User: The target is a DUF2141 domain-containing protein from unclassified Bacteroides.

Target sequence: MSGQSATLTIEITKIRFEKGWIRLGLYNHPDQFPVNPSRTYDFRKTSLKDGMMEIILDDILPGTYAISLLDDVNGNDQMDYKLVKIPGEGFGFSNNIKPGLKHPPYDQCSFLIPEGQYRIRIEMQYFGKKT

Starting binder sequence: LVELLKVKNDNVVFYEPPESELEELLNSEKVDAGFSIDKNNNEIWMSIFKKDGKYYGVFIEEKDGKPFVVAFVSDDEDIVEDALLEAKIKVLEQ

Predicted structure:
């Protein structure tokens, strides 16, 4: 695929906490999912609108991938009283597959990234009550 | 790991659930779910199910493809939630 590349736009919705980071894992092999991604990205949450954030990944080879998201509410000022005991952690998987007892199967989360511009939406899920 | 996670709280029951119970819970109302990864890339899963007026918290740590499973049961969802979060902290600090 000489000269072939993809740009993936990921719309992340239902982000519960405005501070901290989103960690994105990009997987191109089933044996890696969901803990050993081929690429890892960290994005600071600096411009949320109604719990929404966009991430743009450039220079992706077209192909089949899965994505995991983690909401890591960490930071100097974000380590206050609310986060000292039990930080709120969010997660999400491509194709918005809901887990049973463990992570969803890779092939349920996998999707094709075509050449050029491509957009997906991933909805965050959280454990526990919003505080 | 069981000894580390054993609960000293009279308001919650702690045990190792049999596989048949896990299958029944999967067919029950799922109330909540959590996912974490520890420093060694081990998966930590937390789920809360509601069955027969009780809340069942299932905690799973999967290490090298081998799952460790415990459960917490209470009439109060907040107690189950707190028990699961405490178990996560204990495993992460291990």
């Amino acid at each position: 695929m000489s000269g072939q590349s993809a740009t993936l736009t990921i719309e992340i919705t239902k982000i519960r906490f405005e501070k901290g980071w989103i960690r994105l894992g990009l997987y191109n092999h089933p044996d890696q999912f969901p803990v050993n991604p081929s690429r890892t990205y960290d994005f600071r949450k600096t411009s949320l609108k109604d719990g929404m954030m966009e991430i743009i990944l450039d220079d992706i080879l077209p192909g089949t991938y899965a994505i995991s998201l983690l909401d890591d509410v960490n930071g100097n000022d974000q380590m206050d009283y609310k986060l000292v005991k039990i930080p709120g952690e969010g997660f999400g998987f491509s194709n918005n597959i809901k887990p049973g007892l463990k992570h969803p199967p890779y092939d349920q989360c996998s999707f094709l990234i075509p050449e050029g511009q491509y957009r997906i939406r991933i909805e965050m899920q959280y454990f526990g009550k919003k505080t | 790991l069981v000894e580390l996670l054993k609960v000293k709280n009279d308001n919650v029951v702690f045990y190792e659930p049999p596989e048949s119970e896990l299958e029944e819970l999967l067919n029950s109302e799922k109330v909540d779910a959590g996912f974490s990864i520890d420093k060694n890339n081990n998966e930590i899963w937390m789920s809360i199910f509601k069955k027969d007026g009780k809340y069942y918290g299932v905690f799973i740590e999967e290490k090298d493809g081998k799952p460790f499973v415990v459960a917490f049961v209470s009439d109060d969802e907040d107690i189950v939630e707190d028990a699961l979060l405490e178990a996560k902290i204990k495993v992460l600090e291990q």

Every structure and outcome here is computed, with nothing measured in a lab.

Is p.Lys8Asn/p.Lys30Tyr in the binder a good or bad idea for predicted binding?

Advisor: A good idea: predicted affinity rises, and this becomes the running best. On binder strand 2, Lys30 hydrogen-bonds to the backbone of target Pro99 and Gly100, whereas Tyr30 bonds to target Gln125. Binder Trp45 also loses contact with target Leu101. Loop position 8 has no lasting contact either way, so the tyrosine is the likelier cause, though it isn't tested alone.

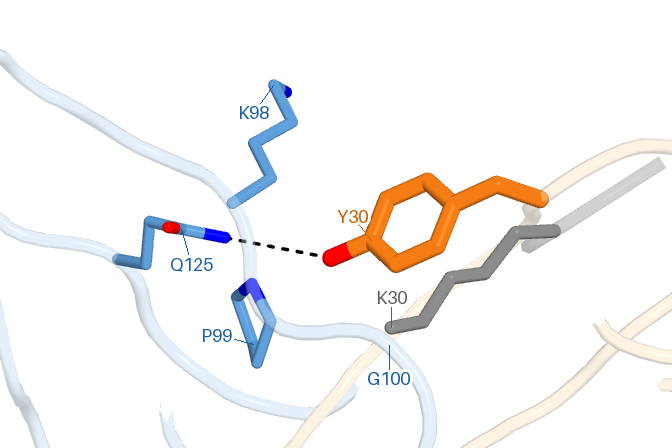
Binder p.Lys30Tyr near target Pro99, Gly100 and Gln125, with the old side chain gray, the new one orange and target residues blue. Each close-up shows one of several predicted models, with close polar atoms joined by dashes; a bond that most other predictions lack is treated as absent in the text.

User: Does p.Ser36Thr/p.Lys88Trp strengthen predicted binding?

Advisor: No, predicted binding weakens, so the running best stays. Neither original residue holds a stable contact in it. Binder Thr36 adds a hydrogen bond to the backbone of target Leu83, and Trp88, on helix 2, rests against target Pro87. Elsewhere, binder Ser47 gains a bond to target Gly100, while binder Glu62 loses its salt bridge with target Lys102. Added contacts evidently need not improve an interface.

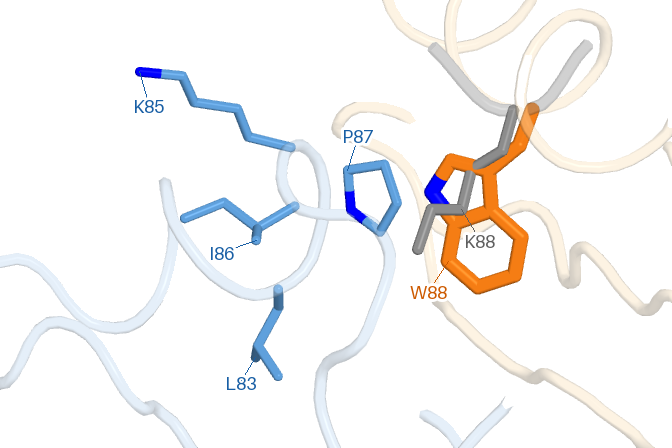
Binder p.Lys88Trp near target Leu83, Lys85, Ile86 and Pro87.

User: Evaluate p.Ala33Thr/p.Trp45Arg: a better, worse or equivalent predicted binder?

Advisor: A far worse predicted binder, and it is dropped. Binder Trp45, on strand 3, lies against target Phe93, Pro99, Lys102 and His103, while binder Ala33 grazes target Phe91, Pro99, Tyr126 and Phe127. The variant cannot be placed reliably. Arginine may be repelled by target Lys102, or branched threonine may crowd the space alanine occupies.

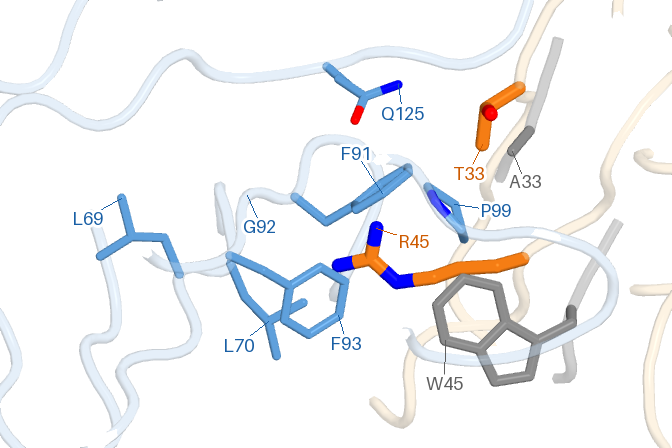
Binder p.Ala33Thr/p.Trp45Arg overlaid on the earlier pose, near target Phe91, Phe93 and Pro99.

User: Imagine the running best with only p.Asp78Trp/p.Leu84Trp/p.Lys88Ile changed. How would its predicted affinity compare?

Advisor: Predicted affinity is much lower, so none is kept. All three sit on binder helix 2, where Asp78 forms a salt bridge with target Lys129, Leu84 meets target Phe127, and Lys88 has no regular partner. No dependable complex emerges. Losing the charge pair or forcing a large ring against Phe127 could be responsible.

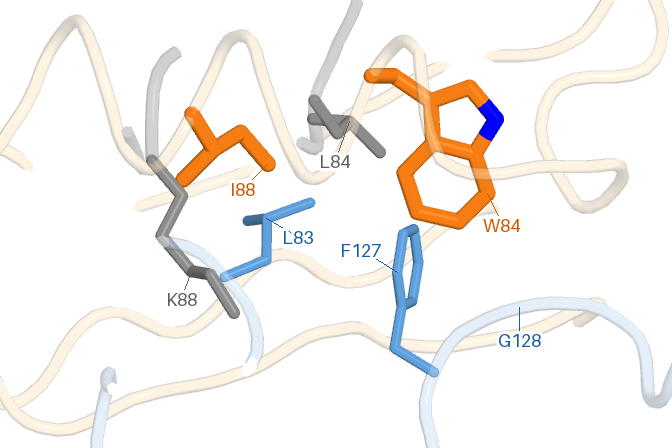
Binder p.Leu84Trp/p.Lys88Ile overlaid on the earlier pose, near target Leu83, Phe127 and Gly128.

User: Is p.Leu26Asn/p.Asp78Gln predicted to be a weaker or stronger partner?

Advisor: Apparently neither, by the prediction, and the running best stands. On binder helix 1, Leu26 covers target Gly100 and Leu101; Asn26 stays against Leu101 and hydrogen-bonds to its backbone. Binder Gln78 reduces the salt bridge with target Lys129 to a faint touch, and binder Tyr30 loses its bond to target Gln125. Gains and losses may cancel.

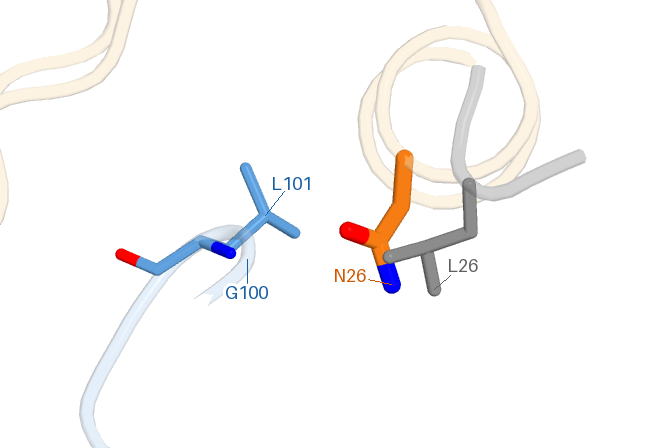
Binder p.Leu26Asn near target Gly100 and Leu101.

User: Is p.Leu26Lys/p.Tyr30Lys/p.Ala33Asp neutral for modelled binding?

Advisor: No, it is predicted to be highly detrimental and is discarded. The original binder residues meet the target at Gly100 and Leu101 (Leu26), Gln125 (Tyr30) and, lightly, a largely aromatic patch (Ala33). The variant's contacts are too uncertain to describe. Burying aspartate near target Phe91 and Phe127 is plausibly costly, but the lysines could contribute.

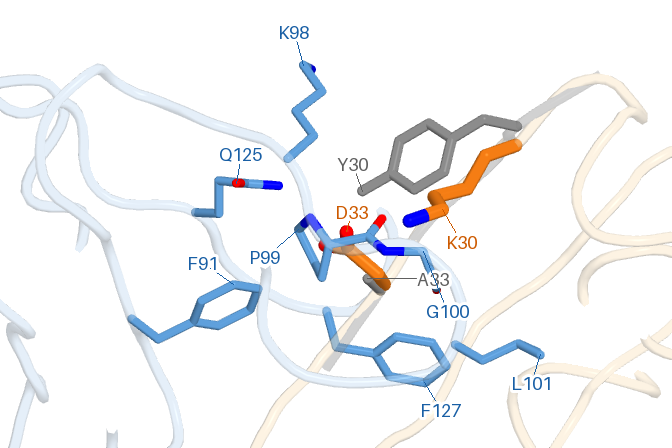
Binder p.Tyr30Lys/p.Ala33Asp overlaid on the earlier pose, near target Phe91, Pro99, Gln125 and Phe127.

User: And p.Leu26Glu/p.Glu43Ala/p.Trp45Met: good idea or bad for predicted binding?

Advisor: Good idea; computed affinity rises, and all three join the running best. Binder Glu26 keeps target Leu101 but lets go of Gly100. Binder Ala43 only brushes target Val35, where glutamate lay against Pro34 and Val35. Binder Met45 keeps target Lys102 and His103, giving up Phe93 and Pro99. Binder Tyr30 switches from target Gln125 to the Pro99 backbone, and binder Glu62 loses its salt bridge. These mostly reduced contacts don't explain the gain.

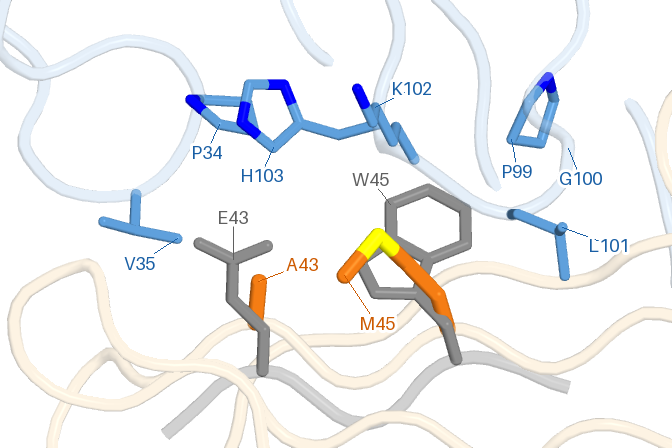
Binder p.Glu43Ala/p.Trp45Met near target Pro34, Val35, Lys102 and His103.

User: Does p.Asp32Tyr/p.Asp38Glu/p.Glu93Thr strengthen modelled binding?

Advisor: No, modelled binding gets weaker, and the running best is unchanged. Binder Asp32, on strand 2, sits against target Phe127 and hydrogen-bonds to the Gly128 backbone. Tyrosine touches both without that bond, and binder Glu81 loses its hold on target Gly128 and Lys129. Binder position 93 shifts from target Lys82 to Tyr81, while 38 remains unengaged. Disruption around Gly128 seems the likeliest cause.

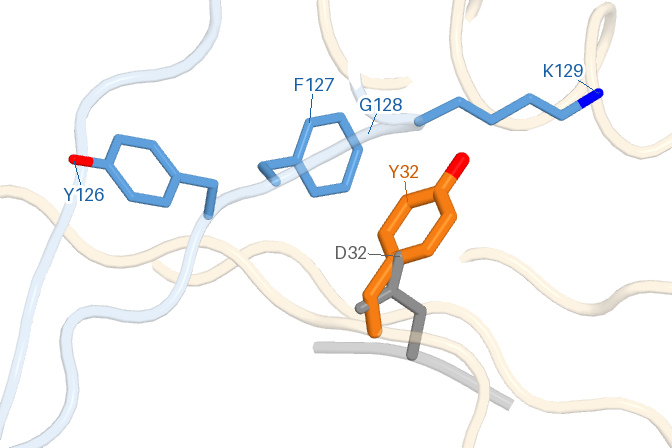
Binder p.Asp32Tyr near target Phe127, Gly128 and Lys129.

User: Evaluate p.Ser36Thr alone: better, worse or equivalent in the prediction?

Advisor: A better predicted binder, and the new running best. On binder strand 2, Ser36 has no persistent contact, whereas Thr36 lightly meets target Leu70 and Glu89. Binder Ala33 also settles against target Gly100. Threonine favors strands and may steady this one. That casts suspicion on p.Lys88Trp in the earlier pairing, although the background has since changed.

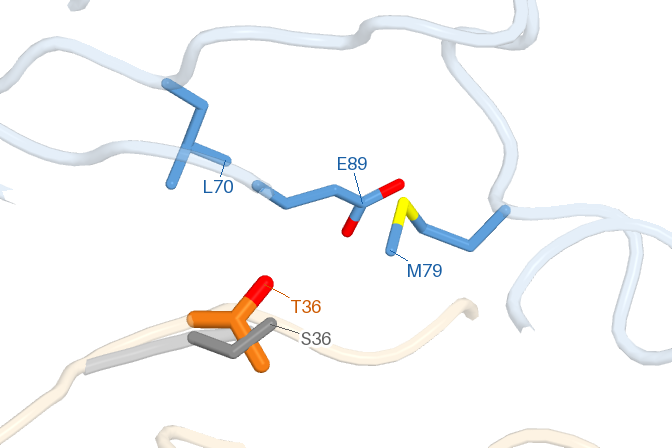
Binder p.Ser36Thr near target Leu70, Met79 and Glu89.

User: Suppose only p.Glu26Tyr/p.Glu81Arg differs from the running best. How does expected affinity compare?

Advisor: Expected affinity is far lower, and neither replacement is kept. Binder Glu26 touches target Leu101. Binder Glu81, on helix 2, lies along target Phe127 and Gly128 and hydrogen-bonds to the Lys129 backbone. The variant has no trustworthy placement. A positive charge near target Lys129 and Lys130 may be unfavorable, though the tyrosine cannot be excluded.

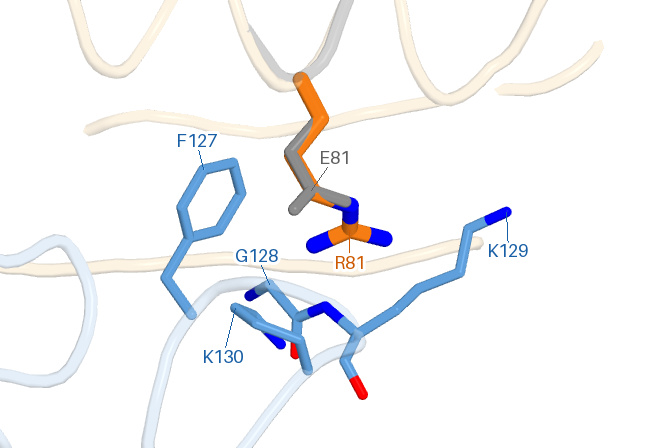
Binder p.Glu81Arg overlaid on the earlier pose, near target Phe127, Gly128, Lys129 and Lys130.

User: Is p.Glu26His/p.Ile37Met a weaker or stronger predicted partner?

Advisor: Weaker, the prediction suggests, so it is set aside. Binder His26 only skims target Leu101, which glutamate rests against. On strand 2, binder Met37 meets target Val35 and Leu70, as isoleucine does. Despite new contacts for binder Ser47 and Lys88, binder Ala33 loses target Gly100 and binder Phe35 loses target His103. Flexible methionine may support the strand less well, but neither replacement is isolated.

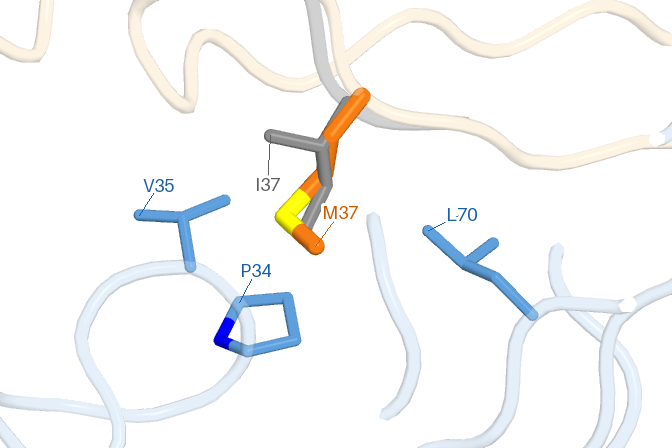
Binder p.Ile37Met near target Pro34, Val35 and Leu70.

User: Is p.Leu22Trp/p.Asp32Asn/p.Phe49Thr neutral as far as predicted binding goes?

Advisor: No, it is predicted to be detrimental and isn't carried forward. Binder Leu22, on helix 1, and Phe49, on strand 3, both press against target Leu101. Trp22 hardly reaches it, and Thr49 has no consistent contact. Binder Asn32 preserves aspartate's contacts with target Phe127 and Gly128, so poorer hydrophobic cover for Leu101 is the more plausible explanation.

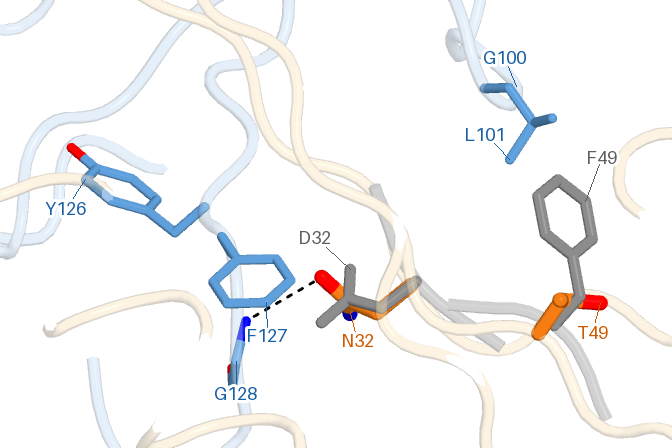
Binder p.Asp32Asn/p.Phe49Thr near target Leu101, Phe127 and Gly128.

User: How about p.Glu62Leu/p.Glu93Gln, a good or bad idea for computed binding?

Advisor: A bad idea; computed binding drops, and the running best remains. Binder position 62, on strand 4, grazes target His103 either way. Binder Gln93, on helix 2, keeps glutamate's contact with target Tyr81 and adds a hydrogen bond to its backbone. Binder Tyr30 gains target Lys98, but binder Ala33 and Phe35 lose target Gly100 and His103, respectively. Those losses, or less negative charge facing a lysine-rich surface, may matter.

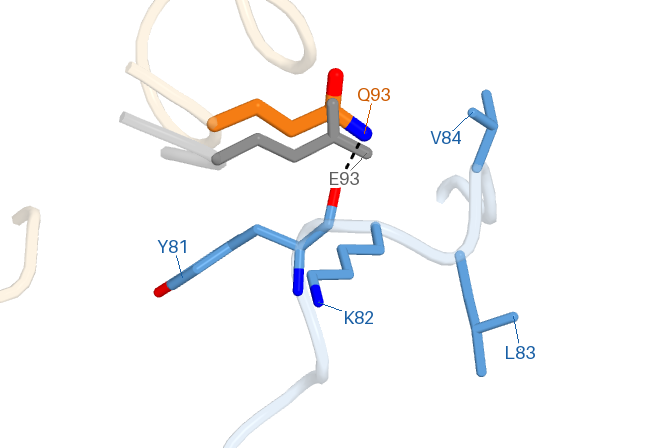
Binder p.Glu93Gln near target Tyr81, Lys82 and Leu83.

User: Does p.Met46Phe/p.Glu93Arg make predicted binding stronger?

Advisor: No, predicted binding becomes much weaker, and both are dropped. Binder Met46, on strand 3, contacts target Phe127, and binder Glu93 contacts target Tyr81. How the variant would sit is unresolved. A rigid ring may crowd Phe127 where methionine can bend, or arginine may be unwelcome near target Lys82.

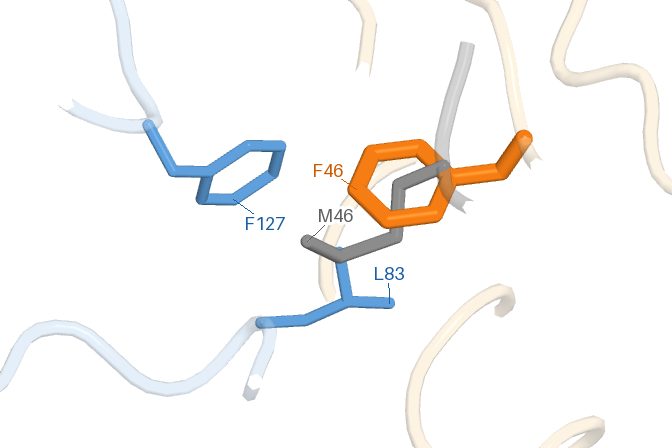
Binder p.Met46Phe near target Leu83 and Phe127.

User: Imagine p.Asp32Val as the only difference from the running best. How does modelled affinity compare?

Advisor: Modelled affinity is far lower, so binder Asp32 stays. It rests on target Phe127 and hydrogen-bonds to the Gly128 backbone; with valine, no convincing complex forms. Valine's branched, nonpolar side chain cannot hydrogen-bond. Together with the tyrosine variant, this suggests that the position needs a short polar group.

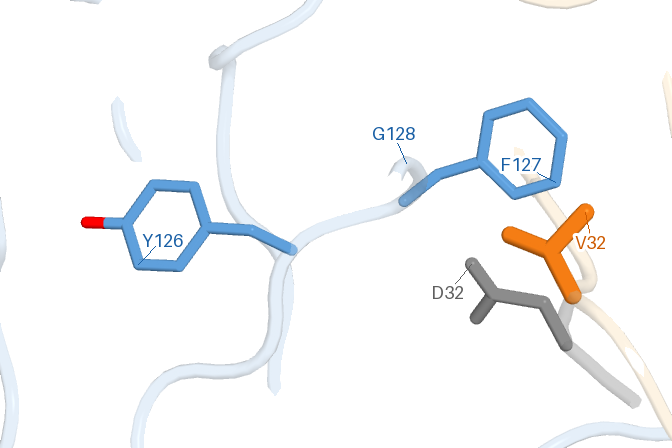
Binder p.Asp32Val overlaid on the earlier pose, near target Tyr126, Phe127 and Gly128.

User: Is p.Ile48Met expected to be a weaker or stronger partner?

Advisor: Apparently neither: predicted binding is about the same, and the running best keeps Ile48. This strand 3 residue leans on target Phe127, which methionine only brushes. Meanwhile, binder Ile60 and Glu62 engage target Lys102, and binder Ala33 loses target Gly100. These shifts may offset one another.

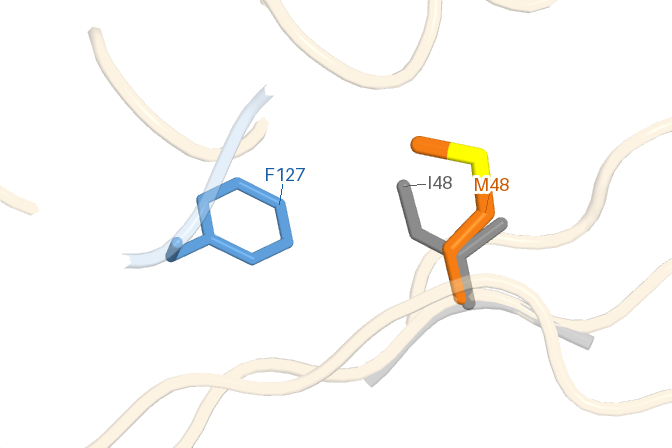
Binder p.Ile48Met near target Phe127.

User: Is p.Gly34Leu/p.Phe49Tyr neutral for computed binding?

Advisor: No, it is predicted to be severely detrimental, and neither is retained. Binder Gly34, on strand 2, lies just within reach of target Phe91 and Phe127, while binder Phe49 meets target Leu101. The variant's position is uncertain. Leucine may not fit glycine's space, or tyrosine's hydroxyl may be buried without a partner.

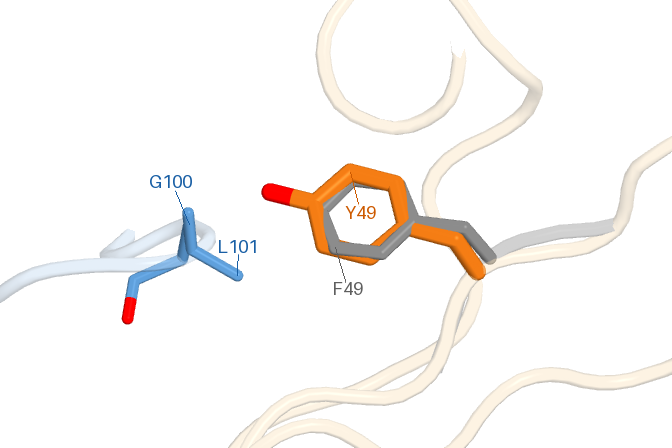
Binder p.Phe49Tyr overlaid on the earlier pose, near target Gly100 and Leu101.

User: Is p.Leu85Lys a good or bad idea for predicted binding?

Advisor: A bad idea; predicted binding drops sharply, so the running best holds. Binder Leu85, on helix 2, sits against target Phe127, and the lysine variant finds no reliable placement. This replacement alone accounts for the loss, probably by putting a charge into the ring's hydrophobic surroundings.

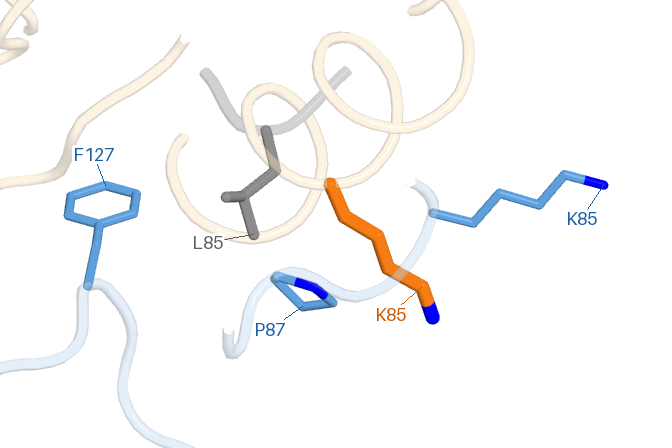
Binder p.Leu85Lys overlaid on the earlier pose, near target Lys85, Pro87 and Phe127.

User: Which design is best overall, and what does this target want?

Advisor: The best carries p.Lys8Asn/p.Leu26Glu/p.Lys30Tyr/p.Ser36Thr/p.Glu43Ala/p.Trp45Met. It is predicted to bind far better than the start, with a confidently modelled interface.

Final sequence: LVELLKVNNDNVVFYEPPESELEELENSEYVDAGFTIDKNNNAIMMSIFKKDGKYYGVFIEEKDGKPFVVAFVSDDEDIVEDALLEAKIKVLEQ

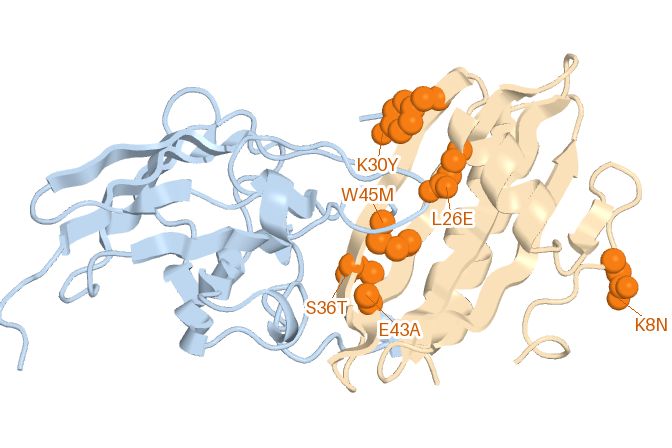
The whole final complex, with the target pale blue, the binder pale orange and side chains that differ from the start as orange spheres.

The predictions favor hydrophobic cover for two target loop residues: Phe127, by binder Met46, Ile48, Leu84 and Leu85, and Leu101, by binder Leu22, Phe49, Val58 and Ile60. Binder Phe35, never varied, meets target Pro34, Leu70, Phe91, Phe93 and His103, with binder Ile37 alongside on target Val35 and Leu70.

They also favor acidic binder residues around target Gly128 and Lys129: Asp32 and Glu81 bond to the backbone, while Glu77 and Asp78 form salt bridges. Threonine at binder position 36 helps by itself, whereas Tyr30, Glu26, Ala43 and Met45 are supported only in combinations.

The clearest things to avoid in the binder are valine at 32 and lysine at 85. Combined replacements suggest, less firmly, keeping 33 and 34 small, keeping large rings out of 46 and 84, and avoiding arginine at 45, 81 and 93.